# Exploring a nanobody interface with the ParE toxin

The target is the ParE toxin of the type II toxin-antitoxin system parDE.

Target sequence: MYQIFTANPKTEKILRKNIEFKQEIKNKLDKLKENPYKANNAHTLHGELKGKWTCWLGANIRAIYTINEKEKLIIIEAVGTHKIY

Starting nanobody, numbered sequentially along the chain: QVQLVESGGGLVQAGGSLRLSCAASGSTFSKYAFGWYRQAPGKQRELVAAITSDGRTYYADSVKGRFTISRGNAKNTVYLQMNSLSVEDTAVYYCAAYPPIVSSGKRTSLGAAYWGQGTQVTVSS

Backbone model:
Amino acid sequence: MYQIFTANPKTEKILRKNIEFKQEIKNKLDKLKENPYKANNAHTLHGELKGKWTCWLGANIRAIYTINEKEKLIIIEAVGTHKIY
Amino acid sequence: QVQLVESGGGLVQAGGSLRLSCAASGSTFSKYAFGWYRQAPGKQRELVAAITSDGRTYYADSVKGRFTISRGNAKNTVYLQMNSLSVEDTAVYYCAAYPPIVSSGKRTSLGAAYWGQGTQVTVSS
Repeated sequence: MYQIFTANPKTEKILRKNIEFKQEIKNKLDKLKENPYKANNAHTLHGELKGKWTCWLGANIRAIYTINEKEKLIIIEAVGTHKIY
Repeated sequence: QVQLVESGGGLVQAGGSLRLSCAASGSTFSKYAFGWYRQAPGKQRELVAAITSDGRTYYADSVKGRFTISRGNAKNTVYLQMNSLSVEDTAVYYCAAYPPIVSSGKRTSLGAAYWGQGTQVTVSS
């Protein structure tokens, strides 16, 4: 199972604020930790964000993250509406 | 529930080394993951290194090969060894603790849950 870290305090604050929708966001985060490549409509990004992933967390919220497969880590770099792209 | 106290910061010449310590209080230290963050003047605080409860490590590209994170579970302490320092490493360094994921049905702990006060690292040329 993957371990999640946040890349910055802004992202952490936004994620905690949205945990108030605990059932949906909690379930999506648990699935992301099981399989960050397929869970929650995960897919890779292009352009300036090439090499990064995005997925849906619910409540009109998505995440941008990177995956360290060797260490089984997920680094969440942004959380928010579609404007985080 | 967890209190974090950083130490080991100070003034160092470029090319030098420092070792930061993050002392954690609490009986569950071995179950926590930890991160070292830094905040340079005028910049966002950023993750530079992290270590899981079972010892897996992460490093930001800017510090790979120069910084080493480790944990001493017997001393409830997380360390950051910083070598080959440059002026770009000047920042306040913060320790953060990530508690185990608790699936109580109400809340999931994600990201950093507890923060230290920070320790200043200043690299002079």

All structures and binding effects here are computed estimates that still await experimental confirmation.

## L110F and A112I

Problem: In the binder's CDR3, Leu110 rests against target Ile4, Leu15, Ile19 and Leu29, while Ala112 grazes target Glu12 and Arg16. Does the L110F/A112I mutant lose predicted affinity?

Solution: No, it gains predicted affinity and becomes the reference, the design to beat. Phe110 meets target Ile4, Thr6, Leu15 and Ile19. Ile112 leans on Glu12, and its backbone hydrogen-bonds to Glu12 and Arg16. The ring may fill the hydrophobic patch better, but either substitution could be responsible.

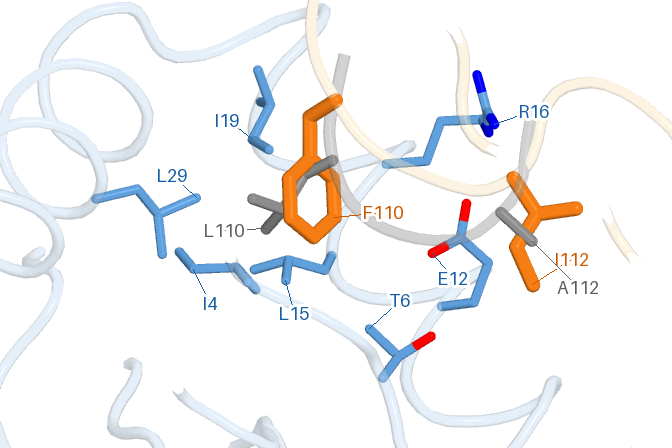
L110F and A112I, with old side chains gray, new ones orange, and target residues, including Ile4, Glu12 and Leu15, blue. Here and below, any dashes link polar atoms that lie close in one sampled model; only those that persist from model to model count as bonds in the text.

## G111E

Problem: Binder Gly111, in CDR3, only brushes target Glu12 and Arg16. Would ordering G111E give me a better predicted binder than I have now?

Solution: Yes, a better binder is predicted, and G111E is carried forward. Glu111 lies against Arg16, whose positive charge plausibly suits it. Elsewhere, binder Arg56 gains a hydrogen bond to target Gln3, while binder Tyr37 and Tyr98 lose theirs to target Thr6.

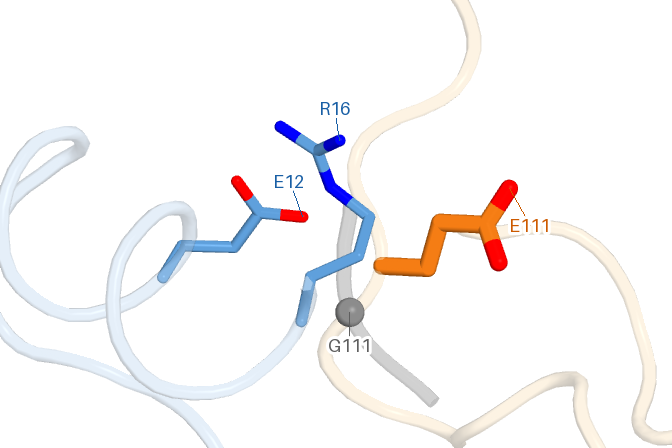
G111E beside target Glu12 and Arg16.

## R56E and T57L

Problem: In CDR2, binder Arg56 hydrogen-bonds to target Gln3 and the backbone of Glu71 and Lys72. The backbone of binder Thr57 also bonds to Glu71. May I ask whether R56E with T57L reduces the modelled hold?

Solution: Yes, the modelled hold is greatly reduced, and no reliable pose emerges. Placing an acid near Glu71 may cause repulsion and break the hydrogen bonds, although Leu57 could contribute.

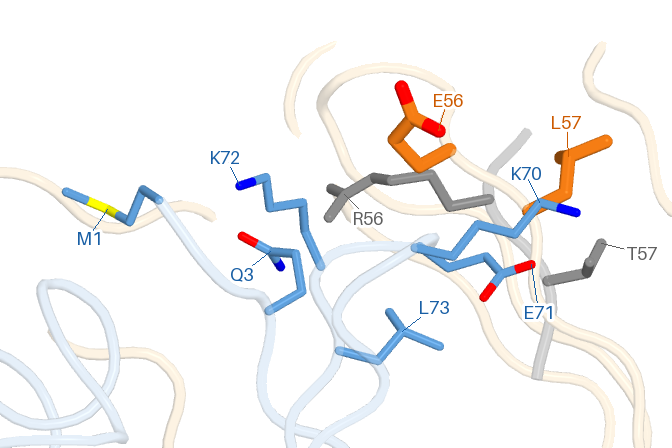
R56E and T57L near target Gln3, Glu71 and Lys72.

## S109M and E111K

Problem: In the binder's CDR3, Ser109 skims target Gln3 and Ile4, and Glu111 contacts target Arg16. I'm tempted to drop S109M/E111K from the panel. Would I miss a better predicted binder?

Solution: No, drop it; predicted binding declines. Met109 reaches target Lys26, and Lys111 still touches Arg16. Pairing two positive side chains is a plausible cost, though it is not tested alone.

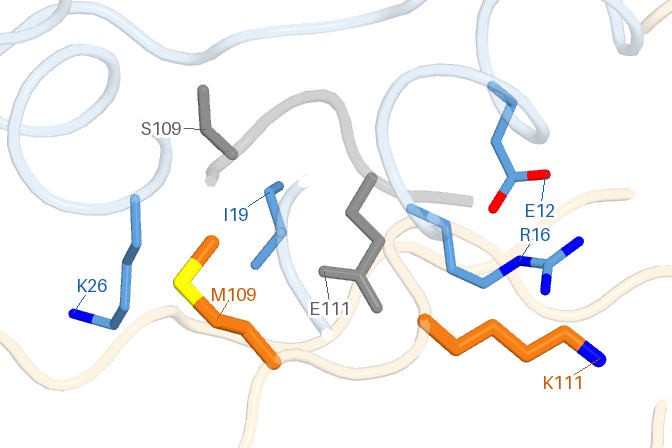
S109M and E111K near target Arg16 and Lys26, with the old binder overlaid on the new pose.

## F110A

Problem: Binder Phe110 now touches target Ile4, Phe5, Thr6, Glu12, Leu15, Ile19 and Leu29. Does F110A bring stronger predicted binding than the reference?

Solution: No, predicted binding weakens sharply. Ala110 merely grazes target Gln3 and Ile4. A methyl group apparently cannot fill the space between the target's strand and helices.

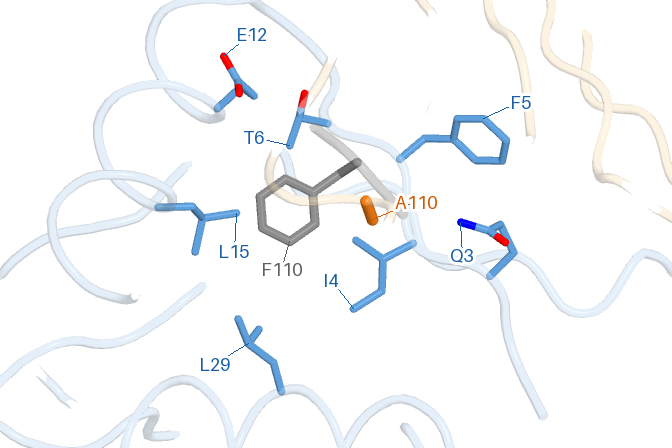
F110A among target Ile4, Phe5, Leu15 and Leu29.

## T52N and F110Y

Problem: Binder Thr52, in CDR2, sits against target Gln3 and Phe5, while Phe110 occupies the hydrophobic patch. Does the T52N/F110Y mutant lose predicted affinity?

Solution: Yes, much of the predicted affinity is lost, and the binder cannot be placed with confidence. Both substitutions add polarity against nonpolar surfaces, which may be costly.

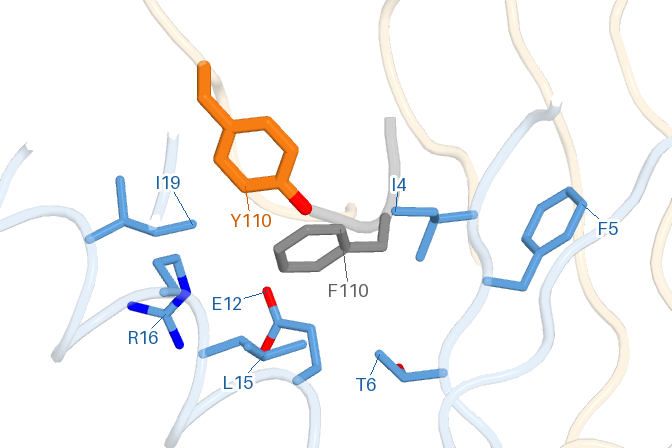
F110Y overlaid on the earlier design's pose, near target Ile4, Leu15 and Ile19.

## Y98L and E111K

Problem: In CDR3, binder Tyr98 contacts target Phe5, and Glu111 contacts target Arg16. Would ordering Y98L/E111K give me a better predicted binder?

Solution: No, a far worse binder is predicted, without a dependable pose. Lysine near Arg16 is again suspect, but its effect cannot be separated from that of Leu98.

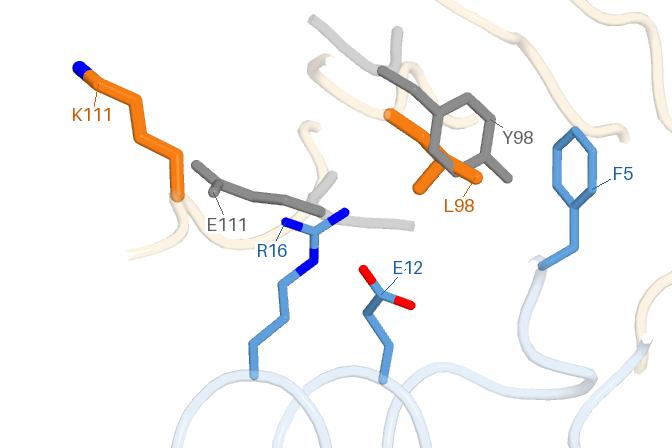
Y98L and E111K with target Phe5, Glu12 and Arg16.

## T52Y and T57H

Problem: Binder Thr52 touches target Gln3 and Phe5, and the Thr57 backbone bonds to target Glu71. If you don't mind my asking, does T52Y/T57H reduce the modelled hold?

Solution: Yes, the modelled hold falls steeply. Two bulky rings may crowd CDR2 against the target, though no trustworthy pose is available to show it.

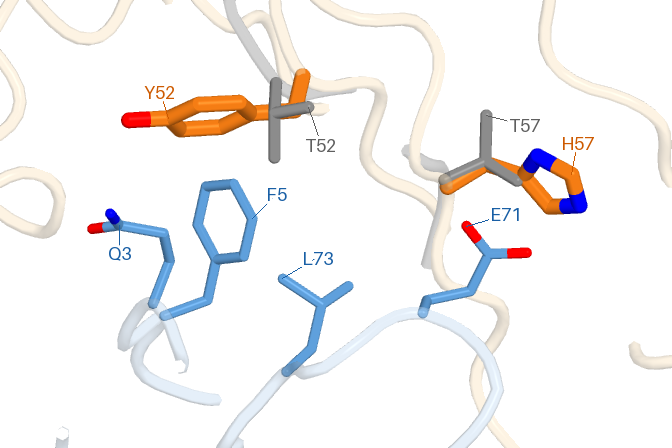
T52Y and T57H near target Gln3, Phe5 and Glu71.

## S103G and T108L

Problem: In CDR3, binder Ser103 makes no lasting contact, and Thr108 just reaches target Ile19. If I drop S103G/T108L, would I miss a better predicted binder?

Solution: Yes, keep it; it is predicted to bind better and becomes the reference. Leu108 settles against target Arg16, Ile19 and Lys26, probably extending the nonpolar contact across the helices. Gly103 stays off the target but might help by altering the loop.

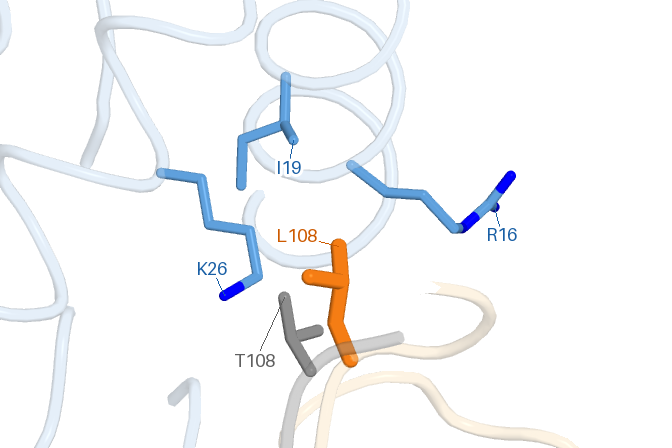
T108L with target Arg16, Ile19 and Lys26.

## I101F and I112H

Problem: The binder's CDR3 residues Ile101 and Ile112 lightly touch target Gln3 and contact target Glu12, respectively, the latter also through a backbone hydrogen bond. Does I101F/I112H bring stronger predicted binding?

Solution: No, predicted binding weakens greatly, leaving the pose uncertain. One or both rings may fit poorly, but no contacts are available to confirm this.

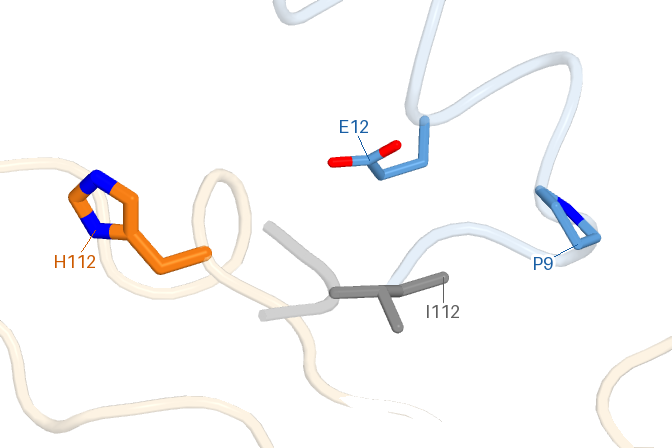
I112H overlaid on the earlier design's pose, beside target Pro9 and Glu12.

## P99N, I101S and V102G

Problem: Binder Pro99 and Val102, in CDR3, have no stable target contact, and Ile101 only skims target Gln3. Does the P99N/I101S/V102G mutant lose predicted affinity?

Solution: No, it gains predicted affinity and becomes the reference. None of the new residues steadily touches the target, and binder Ile112 loses its hydrogen bond and packing with target Glu12. The contacts do not explain the gain; a change in loop shape might.

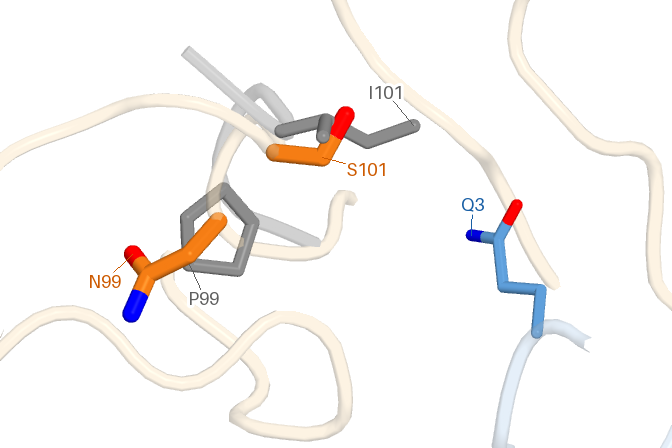
I101S and P99N with target Gln3.

## F110Y

Problem: Binder Phe110 now lies among target Ile4, Thr6, Glu12, Leu15, Arg16 and Ile19. Would ordering F110Y alone give me a better predicted binder?

Solution: No, a worse binder is predicted. Tyr110 keeps most of those contacts and reaches target Leu29, while binder Leu108 loses Arg16. The hydroxyl is probably unwelcome in this largely hydrophobic site.

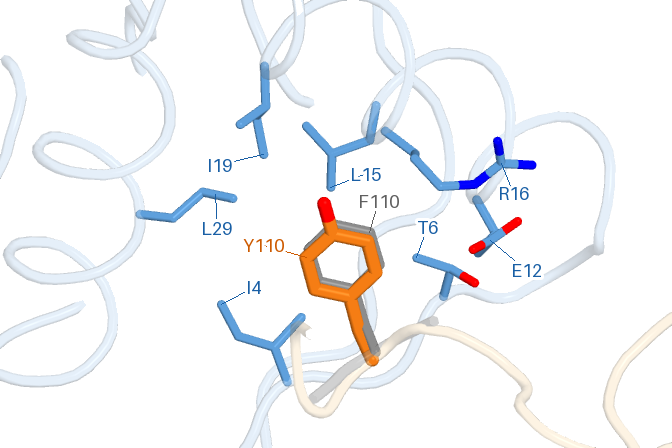
F110Y among target Ile4, Leu15, Ile19 and Leu29.

## Y98F and E111D

Problem: Binder Tyr98 rests on target Phe5. Binder Glu111 touches target Arg16 but also lies near the like-charged Glu12. May I ask whether Y98F/E111D reduces the modelled hold?

Solution: Yes, the modelled hold is much reduced. Phe98 retains Phe5, but Asp111 loses Arg16 and stays near Glu12. Binder Leu108 and Phe110 also lose Arg16. The shorter acid may keep the repulsion without the attraction, although Y98F could share the blame.

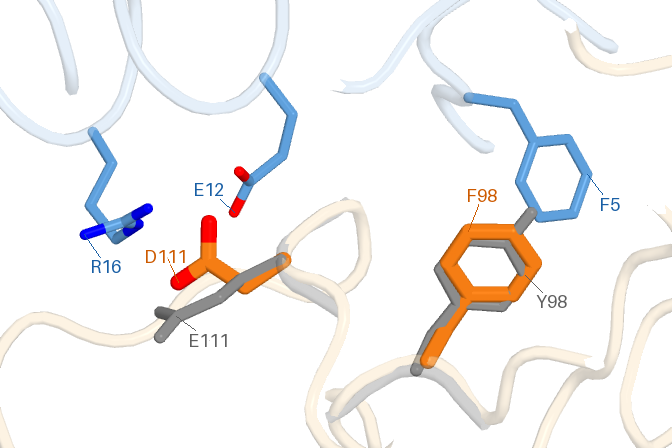
E111D and Y98F with target Phe5, Glu12 and Arg16.

## Y98N

Problem: Binder Tyr98 offers a large aromatic side chain to target Phe5. I'm tempted to drop Y98N. Would that mean missing a better predicted binder?

Solution: No, it is predicted to bind about the same, so Tyr98 stays. Asn98 still contacts Phe5, suggesting that a ring is not essential here.

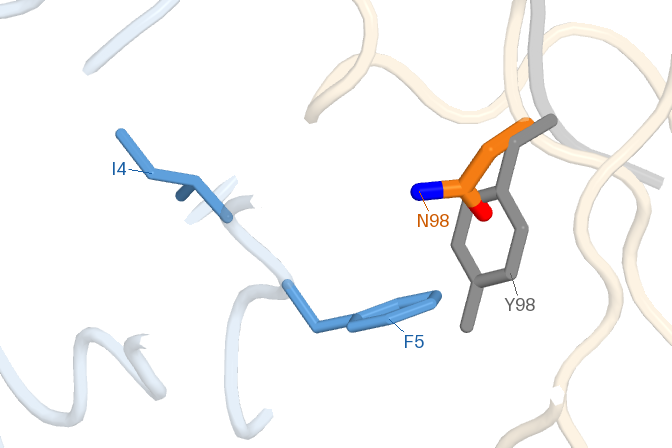
Y98N beside target Ile4 and Phe5.

## Y58D and I112V

Problem: Binder Tyr58, in CDR2, covers target Ile75, while Ile112 grazes target Glu12. Does Y58D/I112V bring stronger predicted binding than the reference?

Solution: No, predicted binding weakens severely, and no convincing pose is found. A charge facing nonpolar Ile75 seems a likelier cause than the small trim at 112, but neither is isolated.

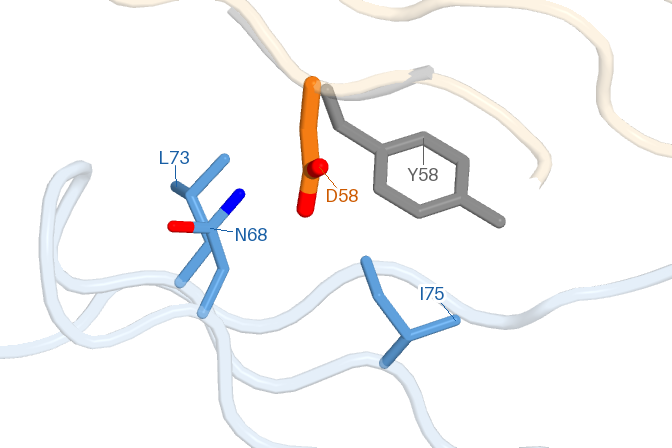
Y58D overlaid on the earlier design's pose, near target Asn68, Leu73 and Ile75.

## I112A

Problem: Binder Ile112 makes only glancing contact with target Glu12. Does the I112A mutant lose predicted affinity?

Solution: No, predicted affinity is roughly preserved, and the reference keeps Ile112. The Ala112 backbone hydrogen-bonds to Glu12, and binder Glu111 forms a salt bridge with target Arg16. The larger side chain appears dispensable in this setting.

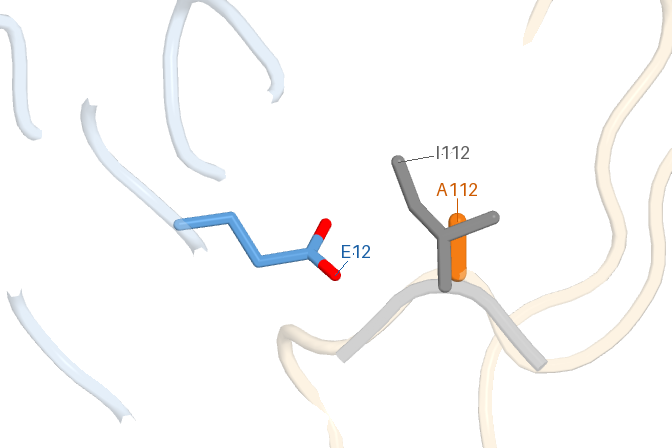
I112A beside target Glu12.

## Y58V and E111W

Problem: Binder Tyr58 contacts target Ile75, and Glu111 lies against target Arg16, near Glu12. Would ordering Y58V/E111W give me a better predicted binder?

Solution: No, a far worse binder is predicted. Val58 touches target Leu73 and Ile75, and Trp111 meets Arg16. However, binder Thr57 loses its bond to target Glu71, and binder Leu108 loses Arg16 and Ile19. The substitutions may be displacing useful neighbors.

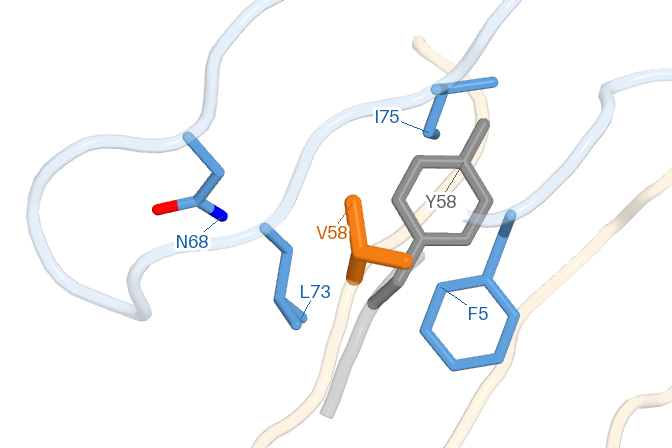
Y58V near target Phe5, Leu73 and Ile75.

## G105K and F110V

Problem: In CDR3, binder Gly105 brushes target Lys26, while Phe110 spans the patch from target Ile4 to Ile19. Forgive my asking, but does G105K/F110V reduce the modelled hold?

Solution: Yes, the modelled hold is reduced. Lys105 meets target Gln23, and Val110 retains only Ile4. New contacts form with target Lys22 and Lys33, but they probably cannot make up for an underfilled patch.

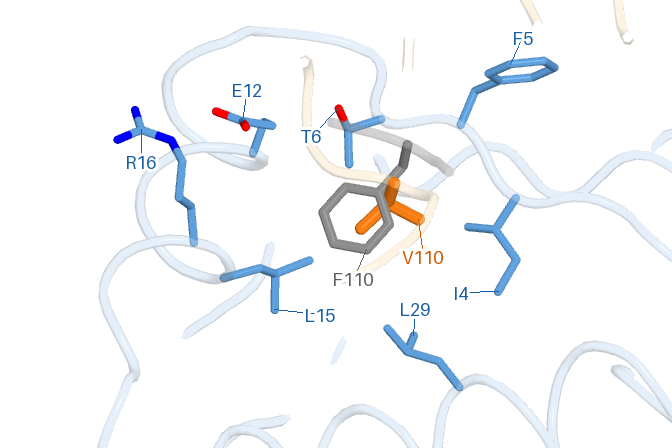
F110V among target Ile4, Thr6, Leu15 and Leu29.

## L108T, E111G and I112P

Problem: Binder Leu108 touches target Arg16, Ile19 and Lys26, binder Glu111 shares Arg16, and Ile112 skims target Glu12. Would dropping L108T/E111G/I112P mean missing a better predicted binder?

Solution: No, drop it; predicted binding declines. Thr108 has no lasting contact, Gly111 only grazes target Thr6 and Glu12, and Pro112 rests on Glu12. Giving up the contacts around Arg16 is the likely cost.

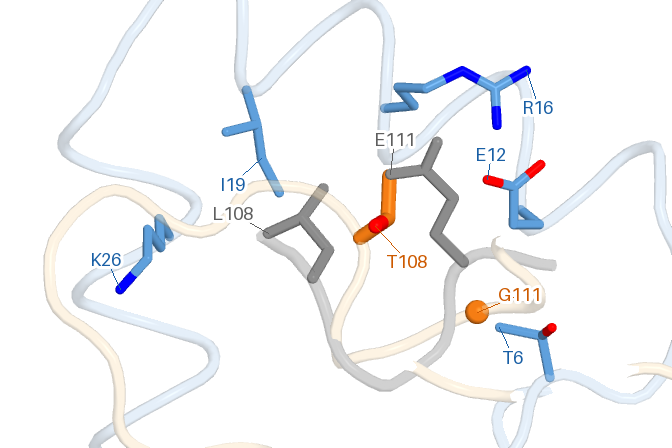
L108T and E111G near target Glu12, Arg16, Ile19 and Lys26.

## What the predictions favor

The best design carries P99N, I101S, V102G, S103G, T108L, L110F, G111E and A112I. It is predicted to bind far better than the start, with a confidently modelled interface.

Final sequence: QVQLVESGGGLVQAGGSLRLSCAASGSTFSKYAFGWYRQAPGKQRELVAAITSDGRTYYADSVKGRFTISRGNAKNTVYLQMNSLSVEDTAVYYCAAYNPSGGSGKRLSFEIAYWGQGTQVTVSS

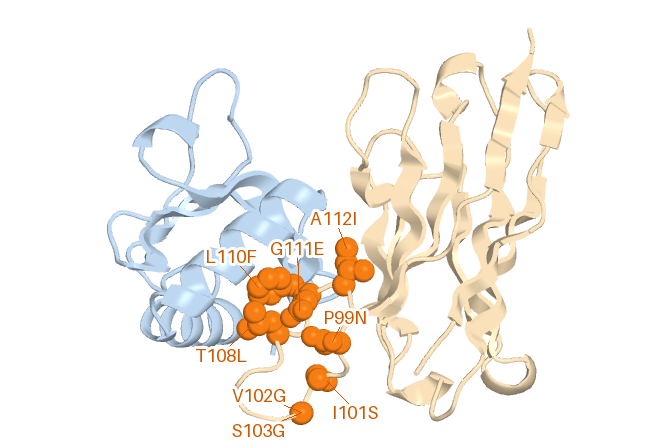
The whole final complex, with the target pale blue, the binder pale orange, and side chains that differ from the start as orange spheres.

The predictions favor phenylalanine at binder position 110, filling the patch around target Ile4, Leu15 and Ile19. Alanine there is very costly, and even tyrosine fares worse. They also favor glutamate at 111 beside target Arg16 and, with less direct evidence, leucine at 108 against Ile19. Mutants carrying lysine, aspartate or tryptophan at 111 all decline, though each includes another substitution.

In the binder's CDR2, the predictions support keeping compact Thr52 on target Phe5, Arg56 and Thr57 hydrogen-bonded around target Glu71, and aromatic Tyr58 on target Ile75. Acids at 56 or 58 and bulky rings at 52 and 57 look best avoided, judging from paired substitutions. The framework also takes part, although it is never varied: binder Leu47 pairs its backbone with target Ala7, and binder Tyr37, Arg45 and Trp115 surround target Pro9.

Binder position 98 tolerates asparagine, and 112 tolerates alanine. Small or polar residues at 99, 101 and 102 are favored as a group, despite making no steady contact with the target.